# Tuning an antibody against a four-helix bundle

The starting design is an antibody Fv that lies against a largely helical face of a four-helix bundle protein from a Bacteroidota bacterium. All structures here are computed, and each verdict reflects how the interface is predicted to perform, with no affinity ever measured.

Target sequence, possibly one domain of the protein: MASIRNFKKEVNQLTNEVISDCFIYLDLHPGENRNEVGKIISDTVKIRNEIIEKLNHPKDKENSKLLKKHYKKLAEKLYKEVHLSFERLSEISGRKK

Starting design: VH: DVQLQESGPSLVKPSQTLSLTCSVTGDTAGTVLWSWIRKFPGNRLEYMGFVYEGAFTHYNPSLKSRISITRDTSKNQYYLDLNSVTTEDTATYYCANNAPKYWGQGTLVTVSA VL: DIVLTQSPATLSVTPGNSVSLSCRASQSISTRLHWYQQKSHESPRLLIKYASQSLSGIPSRFSGSGSGTDFTLSINSVETEDFGMYFCQQVANLHSTFGGGTKLEIK

Folding the sequences together gives this model.
């Protein structure tokens, strides 16, 4: 329970960092790439909601080995999607050289 | 430029819902966040929350169970609903947007029996 | 919550002199901090965004500096119109917070 609660906190923190950076971009570049950055925001919200839902309703909650594998898979998904979201924003902002 | 105007009651009784409207005019094309901020007696500012145009909202955790911020795009208006108010909710309420750069003039709401 | 501590609470200055106002964050916020001026019976006015970025229509005597946890608003040659409240705001996360303010008053 404590580890699940801590992981939910991490999910919210990482996805909020993506969304916050998107808002900073939109503020610094008024009117630029609004639709593309808006899609990063909506995709990030969708990913957060999907991961939280799967954390709240695990299918094999009594099998500790399957549950641990499930949480590891969700963590890998979280980190991959957050990384990709930052990369999408970086490409839009032109930070890549 | 964007102009914002708050409207709503100046006096609300404890336990009632405080409902305010922000009317927005001007060029809203660059507007991202639709926010409410309040200033308590003693000059303390509190960010209450926002709605982003894709229906994404984020609320101050201390208000999460009582607050709702919604938008009517057809009227260029957005709204604050704060449920179950107490005298501690007495404050000047501002609507604001864009980080925020644009602020309404503020409306004082007193919560008193 | 990210806590912003502004100091001093009150700063008395003779017009023509320069001052610096401090804002300290409880954790690193990079440069994600805004400064506002608020005069009596007026709405806050954005002076500086993202720690140091100037804005059109704001007098050049206002400047900001800092990153991480320590931030400064500087006012060169304070004018009588500058007296009032000054607030910092962090925008590092979705739950934005404000500092407690510094009152700038005539000495």

HC and LC mark the antibody's heavy and light chains, each numbered sequentially, and residues with neither tag belong to the target.

HC Leu33, Phe50 and Tyr52 gather around Phe23, with HC Tyr52 also reaching Ile41, while HC Phe56 covers Ile19 and Val45. Arg34 forms a salt bridge with HC Glu53 and hydrogen bonds with the backbone of HC Ala29 and Thr31.

LC Arg32 pairs with Asp21, LC Tyr50 hydrogen-bonds to Asp27, and both lean against Ile24. LC Leu94 stretches from Asn16 to Phe23, near a backbone hydrogen bond from LC Ala92 to Ser20. Each round is compared with the baseline, the best design so far.

## Round 1: HC Y52H

HC Tyr52, in CDR-H2, rests against Phe23 and Ile41. With histidine in its place, the design underperforms the baseline by a wide margin in silico.

The variant cannot be placed reliably on the target. Histidine's ring is smaller and more polar, so it probably covers these hydrophobic side chains poorly.

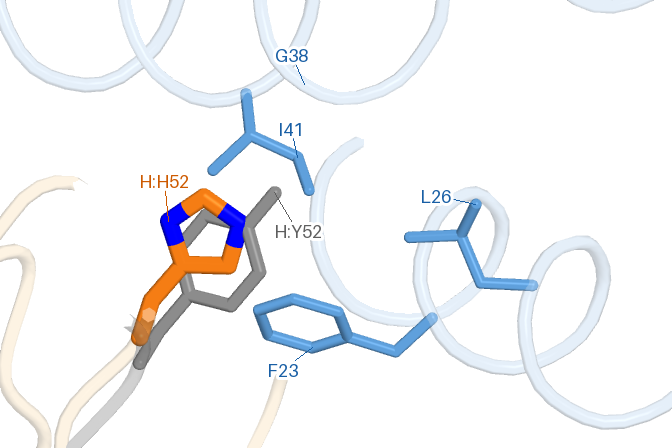
HC Y52H beside Phe23, Leu26, Gly38 and Ile41, with the old side chain in gray, the new one in orange and target residues in blue. Each close-up shows one of several predicted models, with close polar atoms joined by dashes; the text follows the consensus of the predictions, so the two can differ.

## Round 2: LC Y50M

Methionine replaces LC Tyr50, the CDR-L2 residue that contacts Ile24, Asp27 and Leu28 and hydrogen-bonds to Asp27. The variant underperforms in silico.

LC Met50 keeps Ile24 and Leu28, and LC Lys49 now meets Leu28 too, but the link to Asp27 is gone. Methionine has no hydroxyl to offer a carboxylate, which may explain the decline.

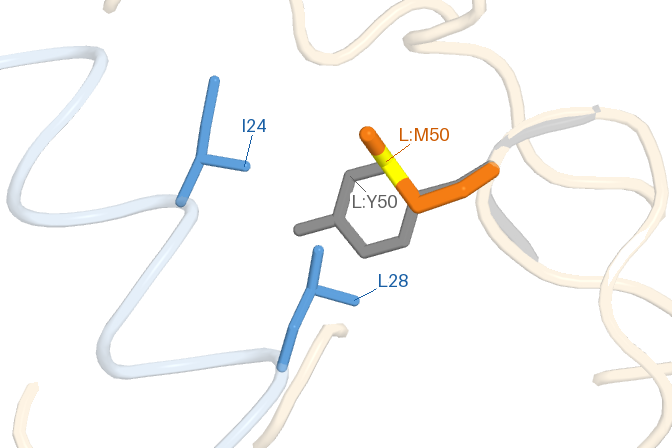
LC Y50M near Ile24 and Leu28, with the old binder overlaid on the new pose.

## Round 3: HC L33M / LC Y50K

HC Leu33 touches Phe23 from CDR-H1, and LC Tyr50 spans Ile24, Asp27 and Leu28. Changing them to methionine and lysine gives a design that badly underperforms in silico.

HC Met33 still reaches Phe23, but LC Lys50 retains only Ile24 and forms no salt bridge with Asp27. The HC Ala99 backbone bonds to Asp27 and some light-chain packing appears, while contacts with Ile19 and Ser20 disappear. This suggests a shifted interface, though neither substitution can be blamed alone.

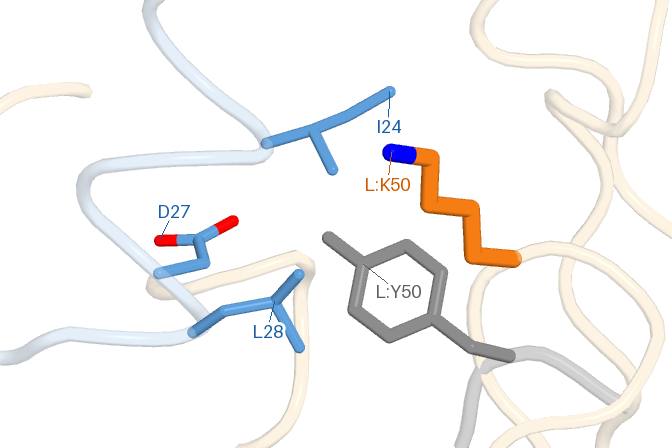
LC Y50K with Ile24, Asp27 and Leu28.

## Round 4: HC E53D

This substitution shortens HC Glu53, the CDR-H2 salt-bridge partner of Arg34, by one carbon. In silico, the result is about level with the baseline, which stays.

HC Asp53 makes no consistent contact with the target. The salt bridge therefore looks dispensable, perhaps because water competes well for these charges.

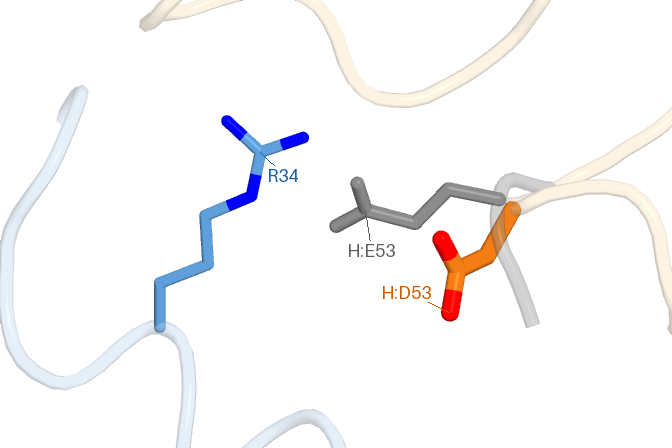
HC E53D and Arg34.

## Round 5: LC R32K

LC Arg32, in CDR-L1, forms a salt bridge with Asp21 and lies against Ile24. The lysine version outperforms it in silico and becomes the baseline.

LC Lys32 keeps both interactions, offering a positive tip to the aspartate and a hydrocarbon stem to the isoleucine. The backbone bond from LC Ala92 to Ser20 is lost, so the contacts do not explain the gain.

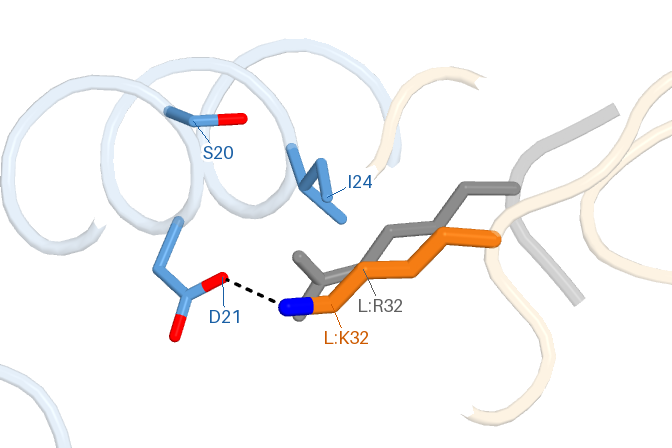
LC R32K among Ser20, Asp21 and Ile24.

## Round 6: HC Y52N / LC K49Y

Asparagine takes over from HC Tyr52 at Phe23 and Ile41, and tyrosine replaces LC Lys49, a framework residue that only grazes Asp27. The pair underperforms severely in silico.

No dependable binding pose emerges. A small amide is a poor stand-in for an aromatic ring, so the explanation from round 1 may apply, although the framework change could also contribute.

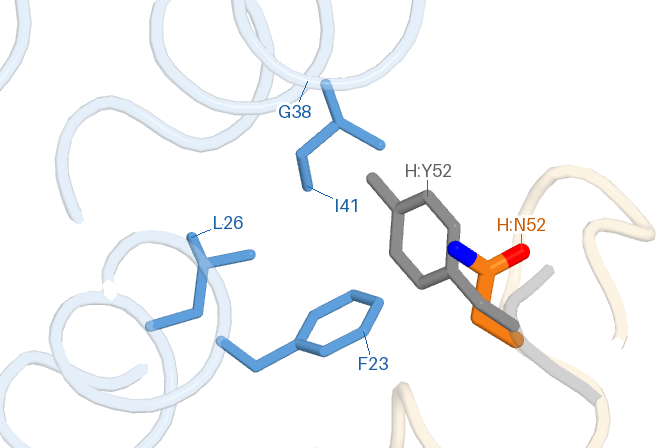
HC Y52N near Phe23, Leu26, Gly38 and Ile41, with the variant overlaid on the earlier design's pose.

## Round 7: HC F50Y / HC F56Y / LC V91P

In the current baseline, HC Phe50 contacts Phe23, HC Phe56 covers Ile19, Phe23 and Val45, and the backbone of LC Val91 hydrogen-bonds to Ser20. With two tyrosines and a proline installed, the design heavily underperforms in silico.

Its position on the target is too uncertain to assign contacts. The added hydroxyls may be costly to bury on a hydrophobic patch, and proline could distort CDR-L3, but these effects cannot be separated.

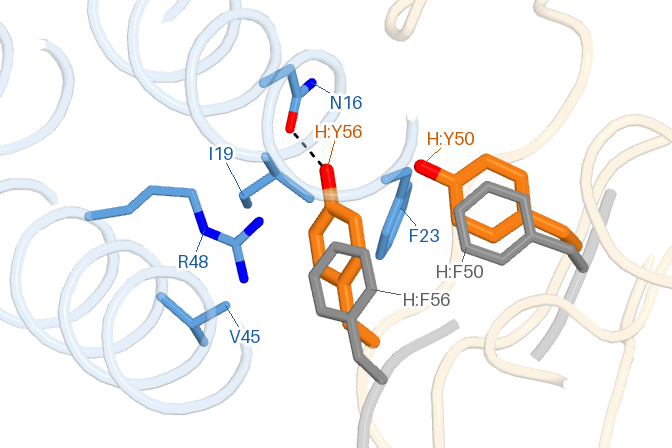
HC F56Y and HC F50Y with Asn16, Ile19, Phe23, Val45 and Arg48.

## Round 8: HC A29P / HC E53I / HC F56L

HC Ala29 and Glu53 engage Arg34, through the backbone and a salt bridge respectively, while HC Phe56 meets Ile19, Phe23 and Val45. The triple substitution roughly ties the baseline in silico and is not kept.

HC Pro29 preserves the backbone bond, and HC Ile53 merely brushes Arg34, again suggesting that the salt bridge is optional. HC Leu56 holds Ile19 and Val45, though both it and HC Val32 lose Phe23. An aliphatic side chain appears adequate at HC position 56.

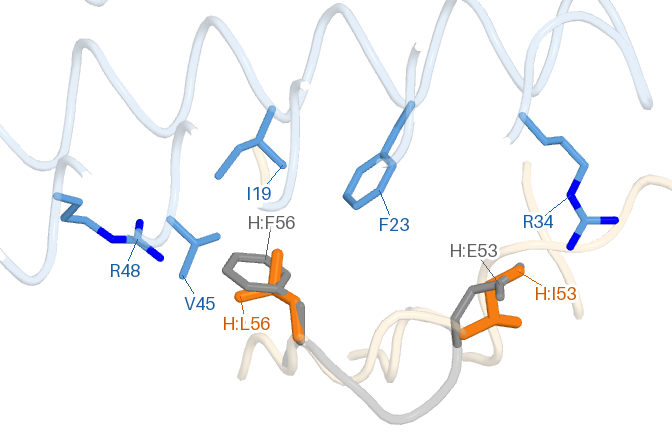
HC F56L and HC E53I with Ile19, Phe23, Arg34, Val45 and Arg48.

## Round 9: LC Y50F / LC A92G / LC L94V

LC Tyr50 gives up the hydroxyl suited to bonding with Asp27. In CDR-L3, LC Ala92 sits lightly against Ser20, and LC Leu94 contacts Asn16, Ile19, Ser20 and Phe23. Trimming all three yields a variant that underperforms in silico.

LC Phe50 keeps Ile24 and Leu28 but loses Asp27, LC Gly92 stays marginal, and LC Val94 reaches only Asn16 and Ile19. Either the missing hydrogen bond or the shorter reach could be responsible, as could glycine's flexibility.

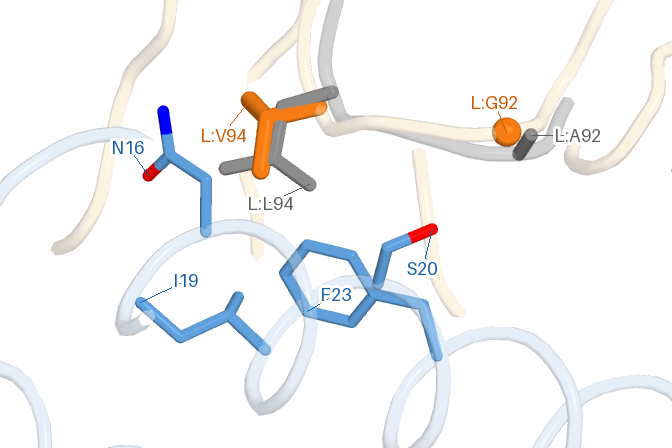
LC L94V and LC A92G beside Asn16, Ile19, Ser20 and Phe23.

## Round 10: HC F50Y / HC F56M / LC Y50W

These substitutions involve HC Phe50 at Phe23, HC Phe56 at Ile19, Phe23 and Val45, and LC Tyr50 at Ile24, Asp27 and Leu28. In silico, the combination underperforms by a long way.

HC Tyr50 still meets Phe23, but HC Val32 loses it, and HC Met56 only skims Phe23, Ile41 and Val45. LC Trp50 contacts Ile24 and Leu28 without engaging Asp27. Looser packing and the lost hydrogen bond plausibly add up.

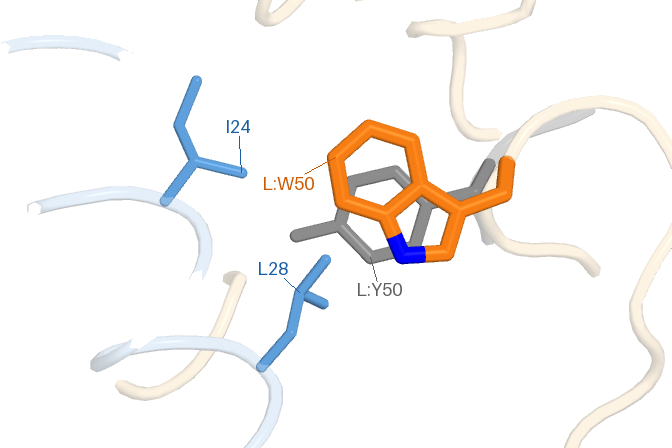
LC Y50W near Ile24 and Leu28, with the old binder overlaid on the new pose.

## Round 11: HC T31V / HC Y52L

Valine replaces HC Thr31, whose backbone bonds to Arg34, and leucine replaces HC Tyr52 against Phe23 and Ile41. The design sharply underperforms the baseline in silico.

The prediction settles on no trustworthy arrangement. Since leucine is nonpolar, hydrophobicity alone may not suffice at HC position 52, where tyrosine's size and flat shape could matter. The valine's share is unknown.

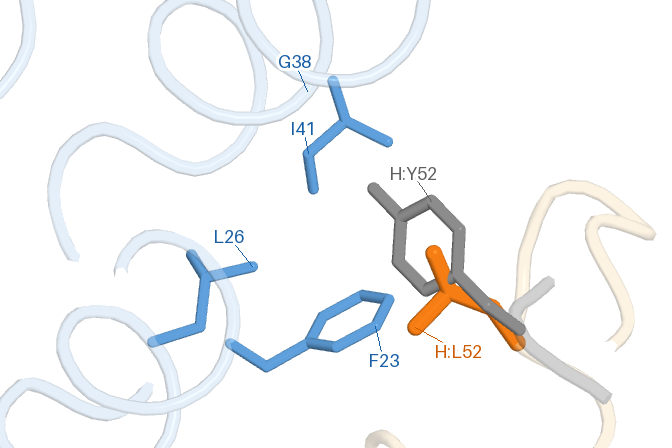
HC Y52L near Phe23, Leu26, Gly38 and Ile41, with the variant overlaid on the earlier design's pose.

## Round 12: HC A29K / HC G30H / HC F56L

In CDR-H1, HC Ala29 bonds to Arg34 through its backbone, and HC Gly30 just brushes the same arginine. HC Phe56 lies over Ile19, Phe23 and Val45. This set outperforms the baseline in silico, and all three substitutions carry forward.

HC Lys29 has only a glancing contact with Arg34, HC Leu56 covers Ile19 and Val45, and HC His30 reaches Pro30 in a target loop. A ring against proline adds packing that glycine cannot supply. That is a plausible source of the gain, though no variant tests it alone.

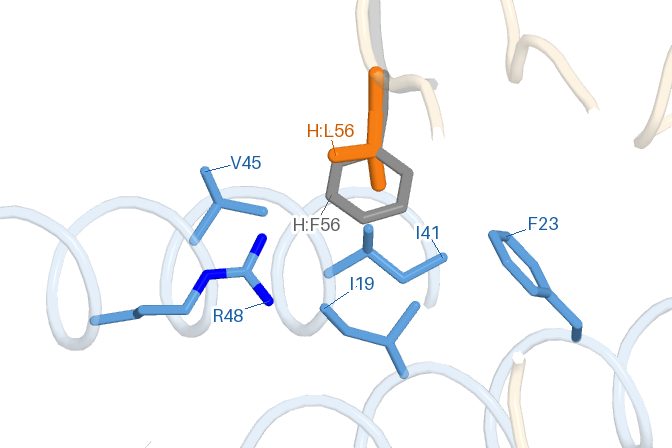
HC F56L with Ile19, Phe23, Ile41, Val45 and Arg48.

## Round 13: LC A92L

LC Ala92 makes only slight contact with Ser20. Enlarging it to leucine causes the design to underperform markedly in silico.

LC Leu92 lies against Glu17, and over in the heavy chain, HC Val32 loses Phe23. A bulky nonpolar group is a poor partner for a carboxylate, and it may nudge the whole antibody out of position.

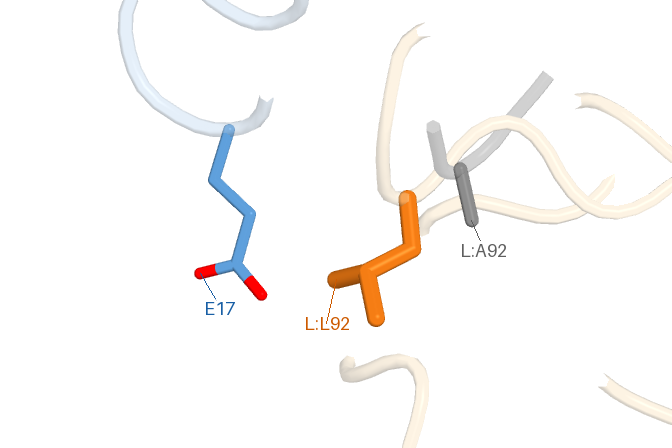
LC A92L next to Glu17.

## Round 14: HC T31S / LC N93Q

HC Thr31 hydrogen-bonds to Arg34 through its backbone, while LC Asn93 sits at the fringe of Ser20. Serine and glutamine together outperform the baseline in silico, and both are adopted.

HC Ser31 keeps the backbone bond, LC Gln93 remains peripheral, and LC Ala92 regains its backbone bond to Ser20. The loops may settle more favorably, but the credit cannot be divided.

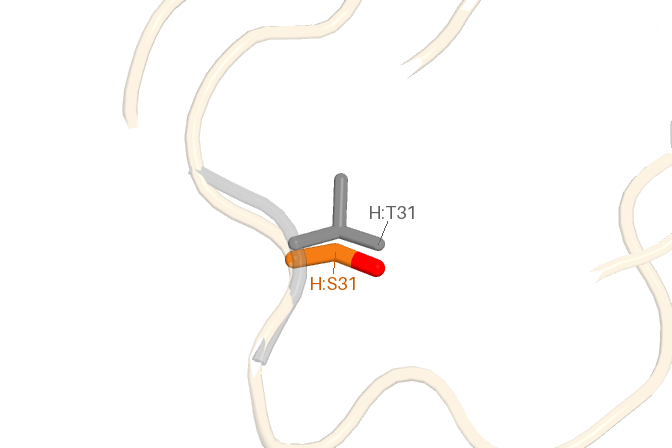
HC T31S, with no target residue close enough to be drawn.

## Round 15: HC Y52P / LC V91S / LC L94I

HC Tyr52 contacts Phe23 and Ile41, LC Val91 grazes Ser20 and Ile24, and LC Leu94 runs along Asn16, Ile19, Ser20 and Phe23. With proline, serine and isoleucine in their places, the variant underperforms drastically in silico.

No credible pose is found, as with every other replacement of HC Tyr52. Losing that ring is the leading suspect, though the CDR-L3 changes may add to the damage.

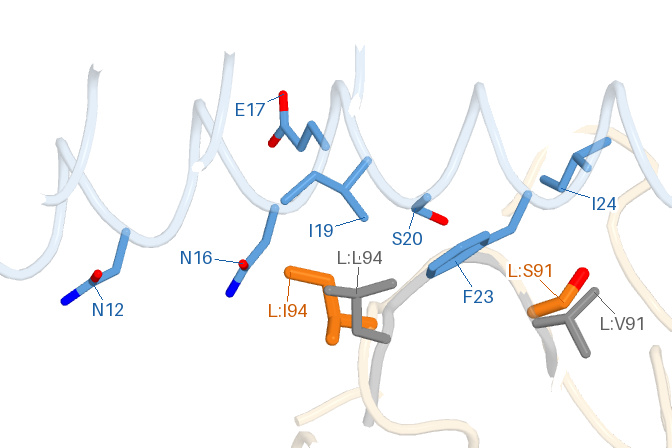
LC L94I and LC V91S along Asn12, Asn16, Glu17, Ile19, Ser20, Phe23 and Ile24, with the variant overlaid on the earlier design's pose.

## The final design

The best design comes from round 14 and carries HC A29K/G30H/T31S/F56L and LC R32K/N93Q. It far outperforms the starting design in silico, and its interface is predicted with confidence.

Final sequence: VH: DVQLQESGPSLVKPSQTLSLTCSVTGDTKHSVLWSWIRKFPGNRLEYMGFVYEGALTHYNPSLKSRISITRDTSKNQYYLDLNSVTTEDTATYYCANNAPKYWGQGTLVTVSA VL: DIVLTQSPATLSVTPGNSVSLSCRASQSISTKLHWYQQKSHESPRLLIKYASQSLSGIPSRFSGSGSGTDFTLSINSVETEDFGMYFCQQVAQLHSTFGGGTKLEIK

In this model, HC His30 lies against Pro30 and Gly31 and hydrogen-bonds to the Gly31 backbone. HC Val32 contacts Phe23 and Leu26, HC Leu56 rests on Val45, and LC Lys49 forms a salt bridge with Asp27.

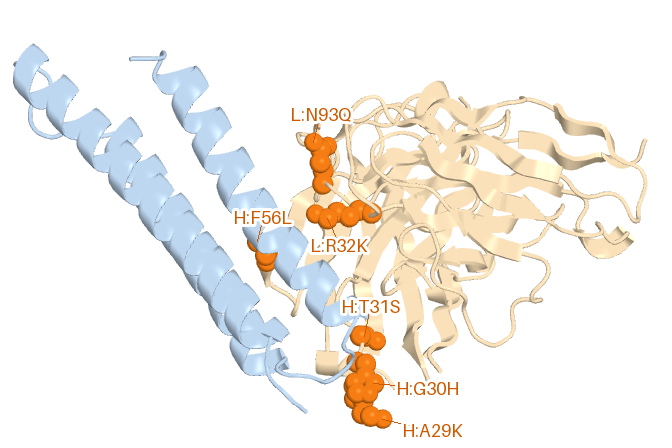
The whole final complex, with the target in pale blue, the binder in pale orange and the side chains that differ from the start as orange spheres.

## What this target wants

The predictions favor a hydrophobic cluster around Phe23, built from HC Val32, Leu33, Phe50 and Tyr52 together with LC Leu94. Tyrosine at HC position 52, which also covers Ile41, looks especially hard to replace. Near Val45, HC position 56 accepts phenylalanine or leucine.

Along the acidic edge, they favor lysine at LC position 32 for Asp21, and tyrosine at LC position 50 to combine packing against Ile24 and Leu28 with a hydrogen bond to Asp27. The best designs also offer histidine at HC position 30 to the Pro30 loop and a backbone bond from HC position 31 to Arg34, whose salt bridge seems optional.

The changes to avoid, by these predictions, are replacing HC Tyr52 or LC Tyr50 and putting a bulky nonpolar side chain at LC position 92. Adding a hydroxyl to HC Phe50 and shortening LC Leu94 also look risky, although both were tried only alongside other substitutions.